The target is a bacterial DUF3368 domain-containing protein with this sequence: MSIKRIIINSSPLIVLFKSKQAELLPQLFKEIIVPEGVFTEVTSAGEDDAASRQLPSVSWIQVVKITAVTPEVAAWDLGLGESQVLSLALETLDCAAIVDDRAARRCGQSLGITTIGTGGLLVLAKRRGIILSVSPGIQALRDAGLWLSDTLVNLLKQQAGE

The starting binder is an 80-residue minibinder: NKEVEEISEEIMKKTLKKVRKYIEENSDGVDSDFLFAPIVYFTVDVFEDVIEEFKKNGDVDIDEEELFEKLRKEVEKLMQ

The two are predicted to dock like this:
Amino acid sequence: MSIKRIIINSSPLIVLFKSKQAELLPQLFKEIIVPEGVFTEVTSAGEDDAASRQLPSVSWIQVVKITAVTPEVAAWDLGLGESQVLSLALETLDCAAIVDDRAARRCGQSLGITTIGTGGLLVLAKRRGIILSVSPGIQALRDAGLWLSDTLVNLLKQQAGE
Amino acid sequence: NKEVEEISEEIMKKTLKKVRKYIEENSDGVDSDFLFAPIVYFTVDVFEDVIEEFKKNGDVDIDEEELFEKLRKEVEKLMQ
Repeated sequence: MSIKRIIINSSPLIVLFKSKQAELLPQLFKEIIVPEGVFTEVTSAGEDDAASRQLPSVSWIQVVKITAVTPEVAAWDLGLGESQVLSLALETLDCAAIVDDRAARRCGQSLGITTIGTGGLLVLAKRRGIILSVSPGIQALRDAGLWLSDTLVNLLKQQAGE
Repeated sequence: NKEVEEISEEIMKKTLKKVRKYIEENSDGVDSDFLFAPIVYFTVDVFEDVIEEFKKNGDVDIDEEELFEKLRKEVEKLMQ
């Protein structure tokens, strides 16, 4: 079964826009779902933030209202955006949650939600022939402020054949 | 150092058991082109969790990079 739908948190959006890689998302997935709390958080960051300026004008997102954070997710005491991403993912078939915080990923993993970080999107893009190399893109994510351990970076590069 | 080696072996065993179970539970019906990514993140996340558990139980100087490289090779075999 192919994953064509993602639910994405603030951090991935912020670093993808800042690193000028956000256009990978509509090339990889047919549906990019942004929970309302994530949309608000990103768009409230101000005019100096690339994601704040650009997210409202892209045509490829679906902003979704969520009525409540699922109790199982709430127990992890995550941020609002992460809680909404994971709660919505529990209600959404054949999706992946895109979250960069380890606690958020561990929550999703424990609940059976397919969870990955932003770096995984670059490896997928290379495997699908959309980009030629992940190494410059990974560095651009780090330059944009995303913390990536050397362990994770080395494994992502290995999975990309680099 | 036998204590470091024994703790490293326990970390490896615990981590691999979890990763093997994750792969088995998530391999059916998922696009293999995509499946590598959740496995990669699960492996790193669980390895770090297990390391933290053992550090809380003692002050042992583990070579985490070397241990992870061994883990990576074992996970690669599981993904084949």

The site on the target has a largely nonpolar middle, where I116, L124, L152, L155 and L156 surround the loop glycine G117 and the helical glycines G119 and G120. On one side stand R102, R105, R106 and Q109, and on the other R127, R128, Q158 and Q159. The binder lays its second helix across this surface, with F34, F36, V40 and Y41 over the middle and D45, E48, D49 and E52 facing the arginines around R102. Its third helix adds F68 and R72 near target L155. All structures and outcomes here are computed, and no affinity has been measured.

What does R72L do, in the binder's third helix? It is predicted to weaken binding. The arginine lies against target L155 and Q158 and forms a hydrogen bond with Q158. Leucine keeps only the L155 contact, so the likely cost is a side chain too short and too nonpolar to engage the glutamine. The starting design remains the running best.

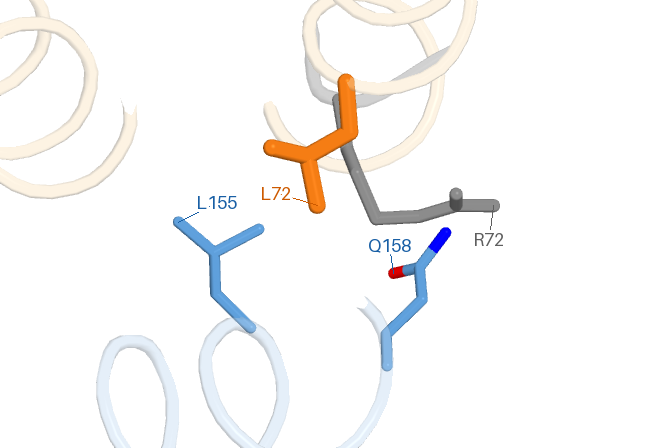
R72L beside target L155 and Q158, with the old side chain in gray, the new one in orange and target residues in blue. Throughout, dashed lines are the polar contacts of just the one model drawn; the text follows the consensus of the predictions, so the two can differ.

What happens with Y41R/R72M, which alters the second and third helices together? Predicted affinity is far lower, and the binder no longer finds a reliable placement. Y41 normally sits among target R105, I116, L152 and L156 and hydrogen bonds to the backbone of G117, G119 and G120. Arginine there would bring a positive charge close to R105, a plausible problem, although this variant cannot separate the two mutations.

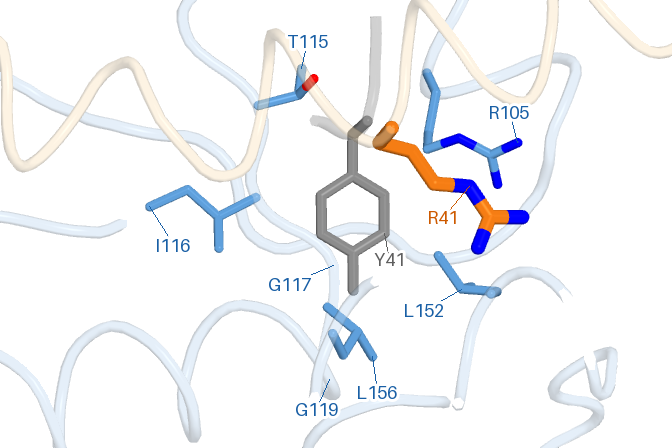
Y41R among target R105, I116, G117, G119, L152 and L156.

How about V30F, in the loop leading into the second helix? Predicted affinity is about the same. Valine only grazes target M1, and the larger phenylalanine does no more. Extra nonpolar surface seems to count for little with nothing to bury it against, and the mutation is not kept.

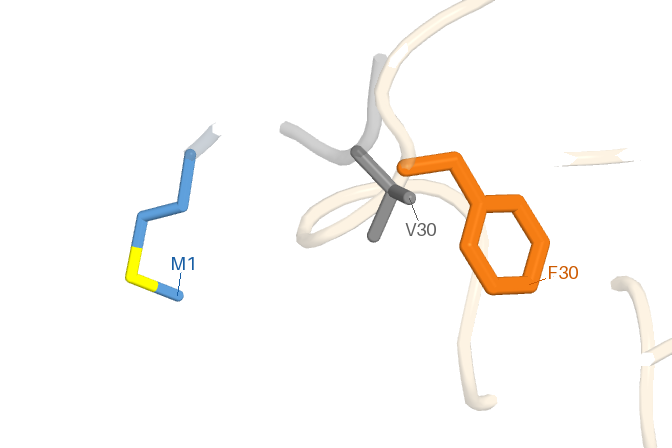
V30F near target M1.

What follows from F42L, a swap of one nonpolar residue for another in the second helix? This variant is predicted to bind much more weakly. Leucine touches target Q109 just as phenylalanine does. Nearby, binder Y41 loses its contact with L156, and D45 no longer lies against R105 and R106, though it gains a backbone hydrogen bond to R102. The helix may sit a little differently, but these small changes do not readily explain so large a drop.

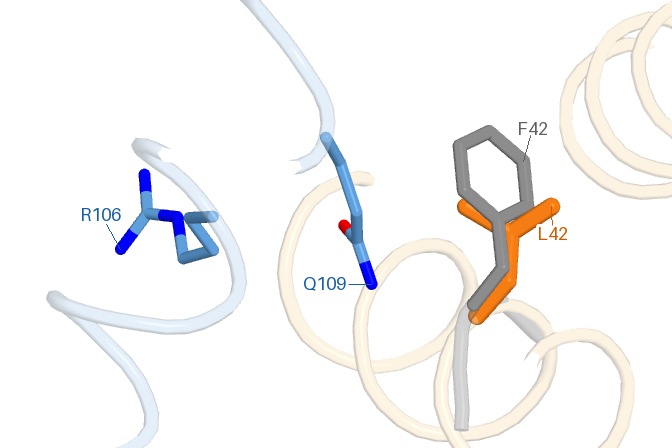
F42L with target R106 and Q109.

And V40E, which puts a charge on the same helix? It is predicted to weaken binding greatly. Valine rests against target L155 and Q159, whereas glutamate keeps only Q159. The binder shifts, and both P38 and Y41 come away from target I116. A carboxylate is costly to strip of water beside a leucine, which probably explains why new contacts from the first helix fail to compensate.

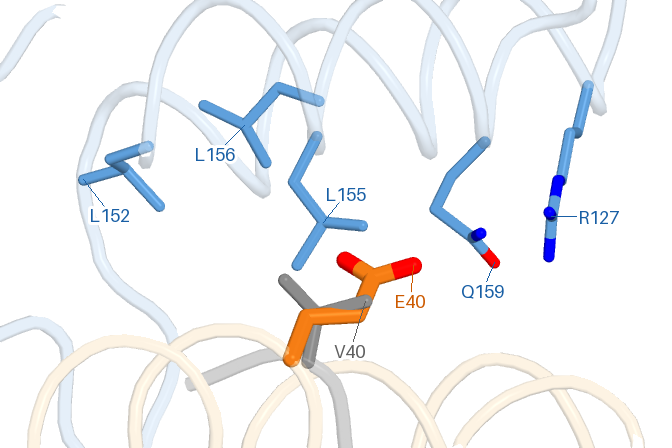
V40E among target R127, L152, L155, L156 and Q159.

Where does Y41S/R72L leave the design? Its predicted affinity is far lower, with no dependable bound arrangement. Serine has a hydroxyl but little of tyrosine's reach, so it presumably cannot span the gap to the target's glycine backbone. R72L is already unfavorable alone, and the loss may belong to both mutations.

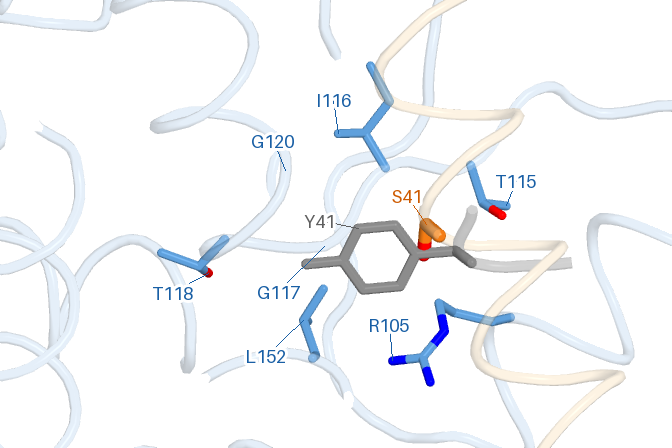
Y41S with target R105, I116, G117, G120 and L152.

What comes of F36H, near the start of the second helix? The binder is predicted to bind more tightly. Phenylalanine lies against target V123, L124, R127 and Q159. Histidine gives up the valine and leucine, but stays against R127 and Q159 and forms hydrogen bonds with both. The position borders polar side chains, and a ring that can donate and accept hydrogen bonds appears to suit that border. In the first helix, binder E9 also gains hydrogen bonds to target T151 and N154. F36H is carried forward as the running best.

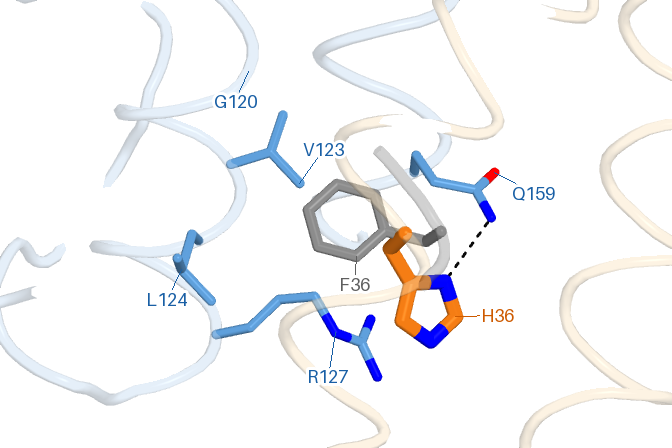
F36H with target V123, L124, R127 and Q159.

With that histidine in place, what does Y41E do? Predicted affinity is essentially unchanged. Glutamate gives up tyrosine's contacts with target R105, L152 and L156 and its hydrogen bonds to G119 and G120, and instead touches I116 and bonds to the backbone of G117. The binder shifts, bringing V44 and F68 against target T151 while E9 lets go. A carboxylate can accept hydrogen bonds from backbone amides, so perhaps reaching the glycines matters more here than having a ring. The running best keeps its tyrosine.

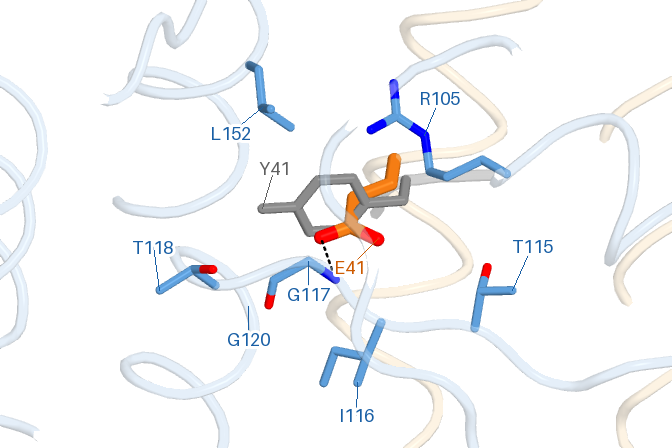
Y41E with target R105, I116, G117, G120 and L152.

What about E9Q/R20W, both in the first helix? The pair is predicted to weaken binding. Q9 only brushes target T151 and N154, where E9 forms hydrogen bonds. W20 removes a positive charge from near target R127 and trades a hydrogen bond to the Q158 backbone for one to Q159, while binder K13 loses hold of Q158. The lost polar contacts may outweigh any relief of repulsion, but neither mutation can be blamed individually.

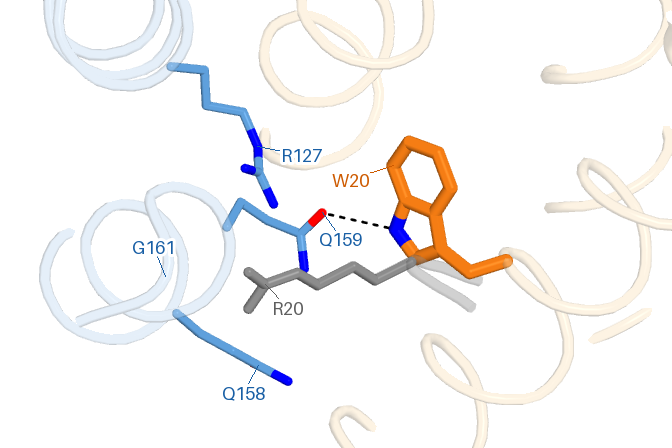
R20W near target R127, Q158 and Q159.

How does Y41I/D49S fare, with both mutations along the second helix? It is predicted to bind far more weakly, and its position on the target becomes uncertain. Isoleucine has no side-chain group that can hydrogen bond to the glycine backbone, and serine cannot replace the salt bridges from D49 to target R102 and R106. Either loss could matter.

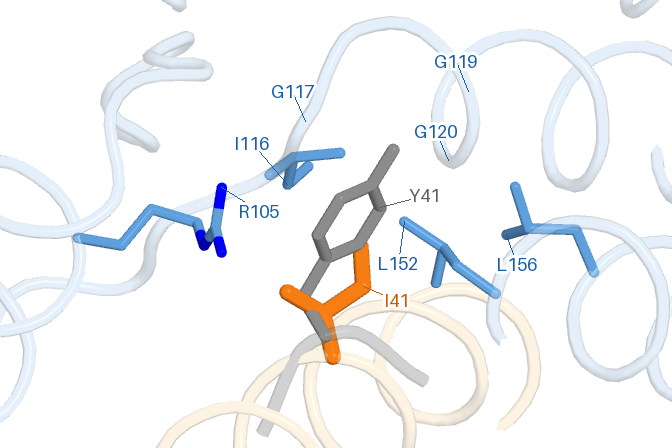
Y41I among target R105, G117, G119, G120, L152 and L156.

What is the effect of L35F/K77E, in the second and third helices? Predicted affinity is lower. Position 35 skims target M1 as either residue, and the faint contact of K77 with target Q109 and G112 disappears with glutamate. Such marginal contacts do not explain the result.

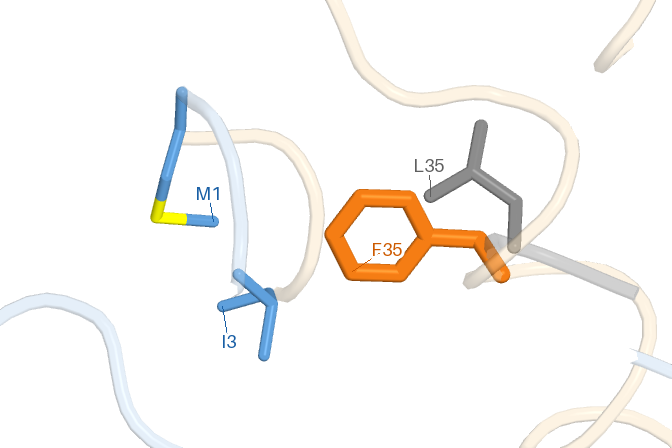
L35F near target M1 and I3.

Back in the loop, what does V30T bring? Predicted binding stays about where it is. Threonine is close to valine in shape but polar, and it loses the fleeting touch on target M1. Together with V30F, this suggests that the target asks little of position 30. Valine stays.

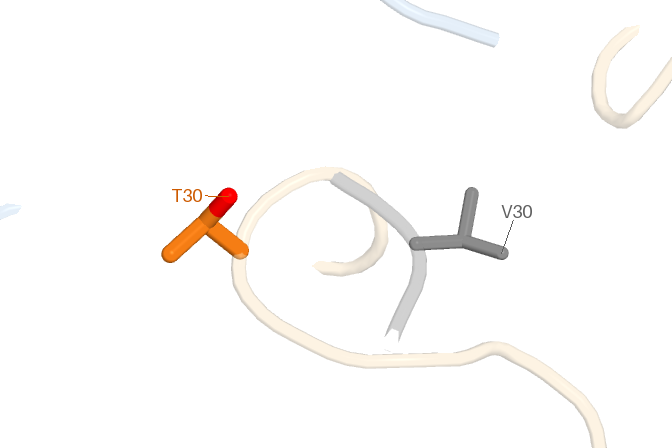
V30T, with the old binder laid onto the new pose and no target residue close enough to draw.

What happens with K13R/E48D, which preserves a charge in each of the first two helices? There is no appreciable change in predicted affinity. R13 keeps lysine's contact with target L155 and its backbone hydrogen bond with Q158, and D48 still lies against R102. Both positions seem to tolerate a change of length or shape, and neither mutation is adopted.

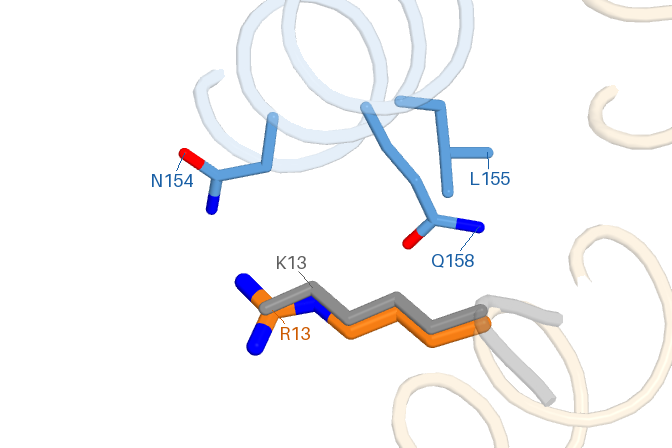
K13R with target N154, L155 and Q158.

And F42E/R72M, in the second and third helices? This combination is predicted to strengthen binding. E42 keeps the contact with target Q109 and adds a salt bridge to R106, a sensible match for this positive flank. R72 has no stable target contact in the running best, whereas M72 lies along N154, L155 and Q158 and makes a backbone hydrogen bond with Q158. Methionine's long, flexible chain may fit where the branched leucine falls short. Binder Y22, I39 and T43 also come into contact, while E9 loses its hydrogen bonds. The credit cannot be divided, and both mutations join F36H in the running best.

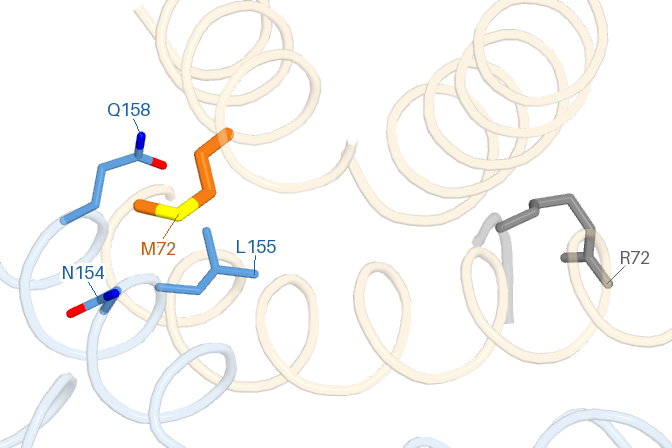
R72M with target N154, L155 and Q158, the old binder laid onto the new pose.

What does P38L do to the early part of the second helix? The variant is predicted to bind more weakly. Proline fits against T114 and I116 in a target loop, and leucine, though larger, makes only glancing contact there. Binder A37 loses I116, and H36 loses its hydrogen bond to Q159. The compact ring probably lets this end of the helix sit close.

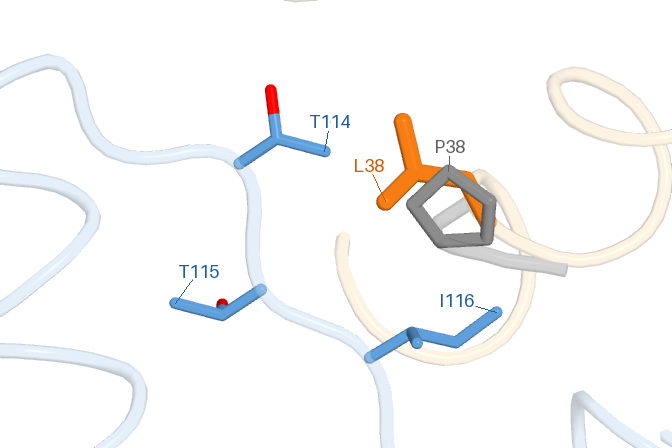
P38L beside target T114, T115 and I116.

What of F68L, in the third helix? Predicted affinity falls sharply. Leucine still touches target T151 and L155, so its list of partners does not account for the drop. Around it, however, binder I39 loses Q159, T43 loses L155 and M72 loses N154. The larger ring may support the way the second and third helices meet the target together.

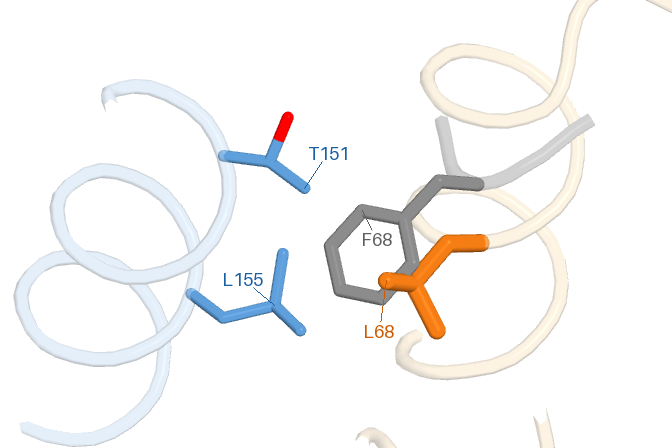
F68L with target T151 and L155.

How do Y41E and F68L behave together, as Y41E/F68L? They are predicted to weaken binding, though less severely than F68L alone. E41 touches target R105 and L152 and bonds to the G117 backbone, but lacks tyrosine's contacts with I116, L156, G119 and G120. L68 retains only L155, and binder H36 loses its hydrogen bond to Q159. The contacts leave it unclear why the pair is the milder change.

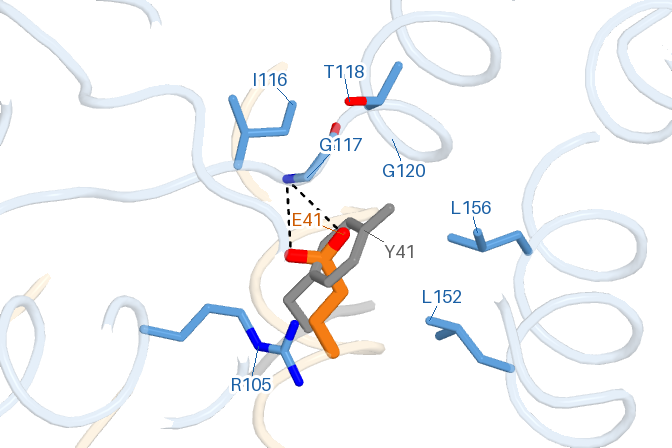
Y41E among target R105, I116, G117, G120, L152 and L156.

What results from I39V/Y41E, close neighbors in the second helix? Predicted affinity is much lower. The shorter valine no longer reaches target Q159. E41 retains R105 and a hydrogen bond to the G117 backbone but leaves I116, L152 and L156, and binder A37, P38 and V40 lose contacts too. Y41E is neutral on an earlier running best, yet that does not convict I39V, because the surrounding design has since changed.

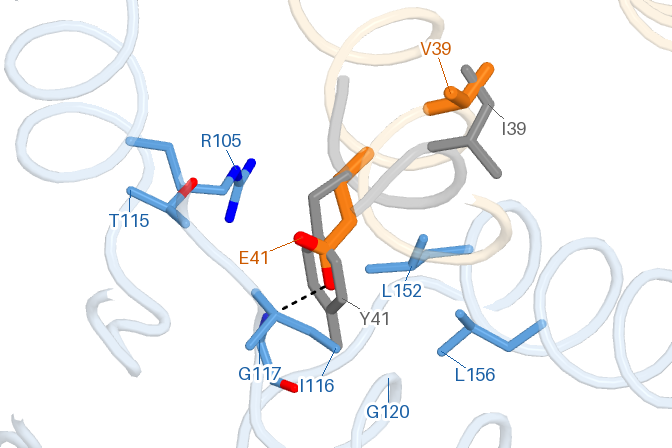
I39V/Y41E with target R105, I116, G117, G120, L152 and L156.

The best design overall is F36H/F42E/R72M, which is predicted to bind far more tightly than the starting binder and has a confidently modelled interface: NKEVEEISEEIMKKTLKKVRKYIEENSDGVDSDFLHAPIVYETVDVFEDVIEEFKKNGDVDIDEEELFEKLMKEVEKLMQ

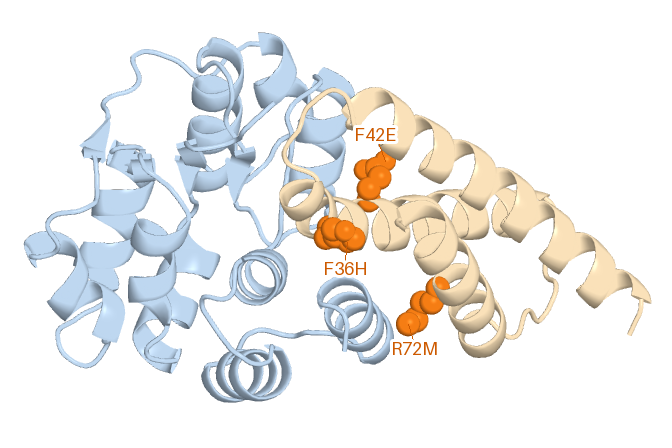
The whole final complex, with the target in pale blue, the binder in pale orange and the side chains that differ from the start as orange spheres.

So what does this target want from a binder? The predictions favor a helix with close-fitting nonpolar residues over the middle of the site: F34 and P38 against target T114 and I116, and V40 against L155 and L156. Position 41 seems to need a side chain that can reach and hydrogen bond to the glycine backbone. Tyrosine does so while also touching the surrounding leucines, and glutamate matches it in only one setting. From the third helix, the full ring of F68 is preferred beside target T151 and L155.

At the edges, the favored design answers polar groups with polar groups. H36 hydrogen bonds to target R127 and Q159, while E42, D45, E48, D49 and E52 face the positive patch of R102, R105 and R106. M72 lies along N154, L155 and Q158, with its benefit seen only in company with E42.

The predictions argue against a negative charge at position 40 and against leucine at 38, 42, 68 or 72, even where it keeps the same neighbors. Arginine, serine and isoleucine at 41 also look risky, although each appears only alongside another mutation. The changes at position 30, and the charge-preserving swaps at 13 and 48, offer no predicted gain.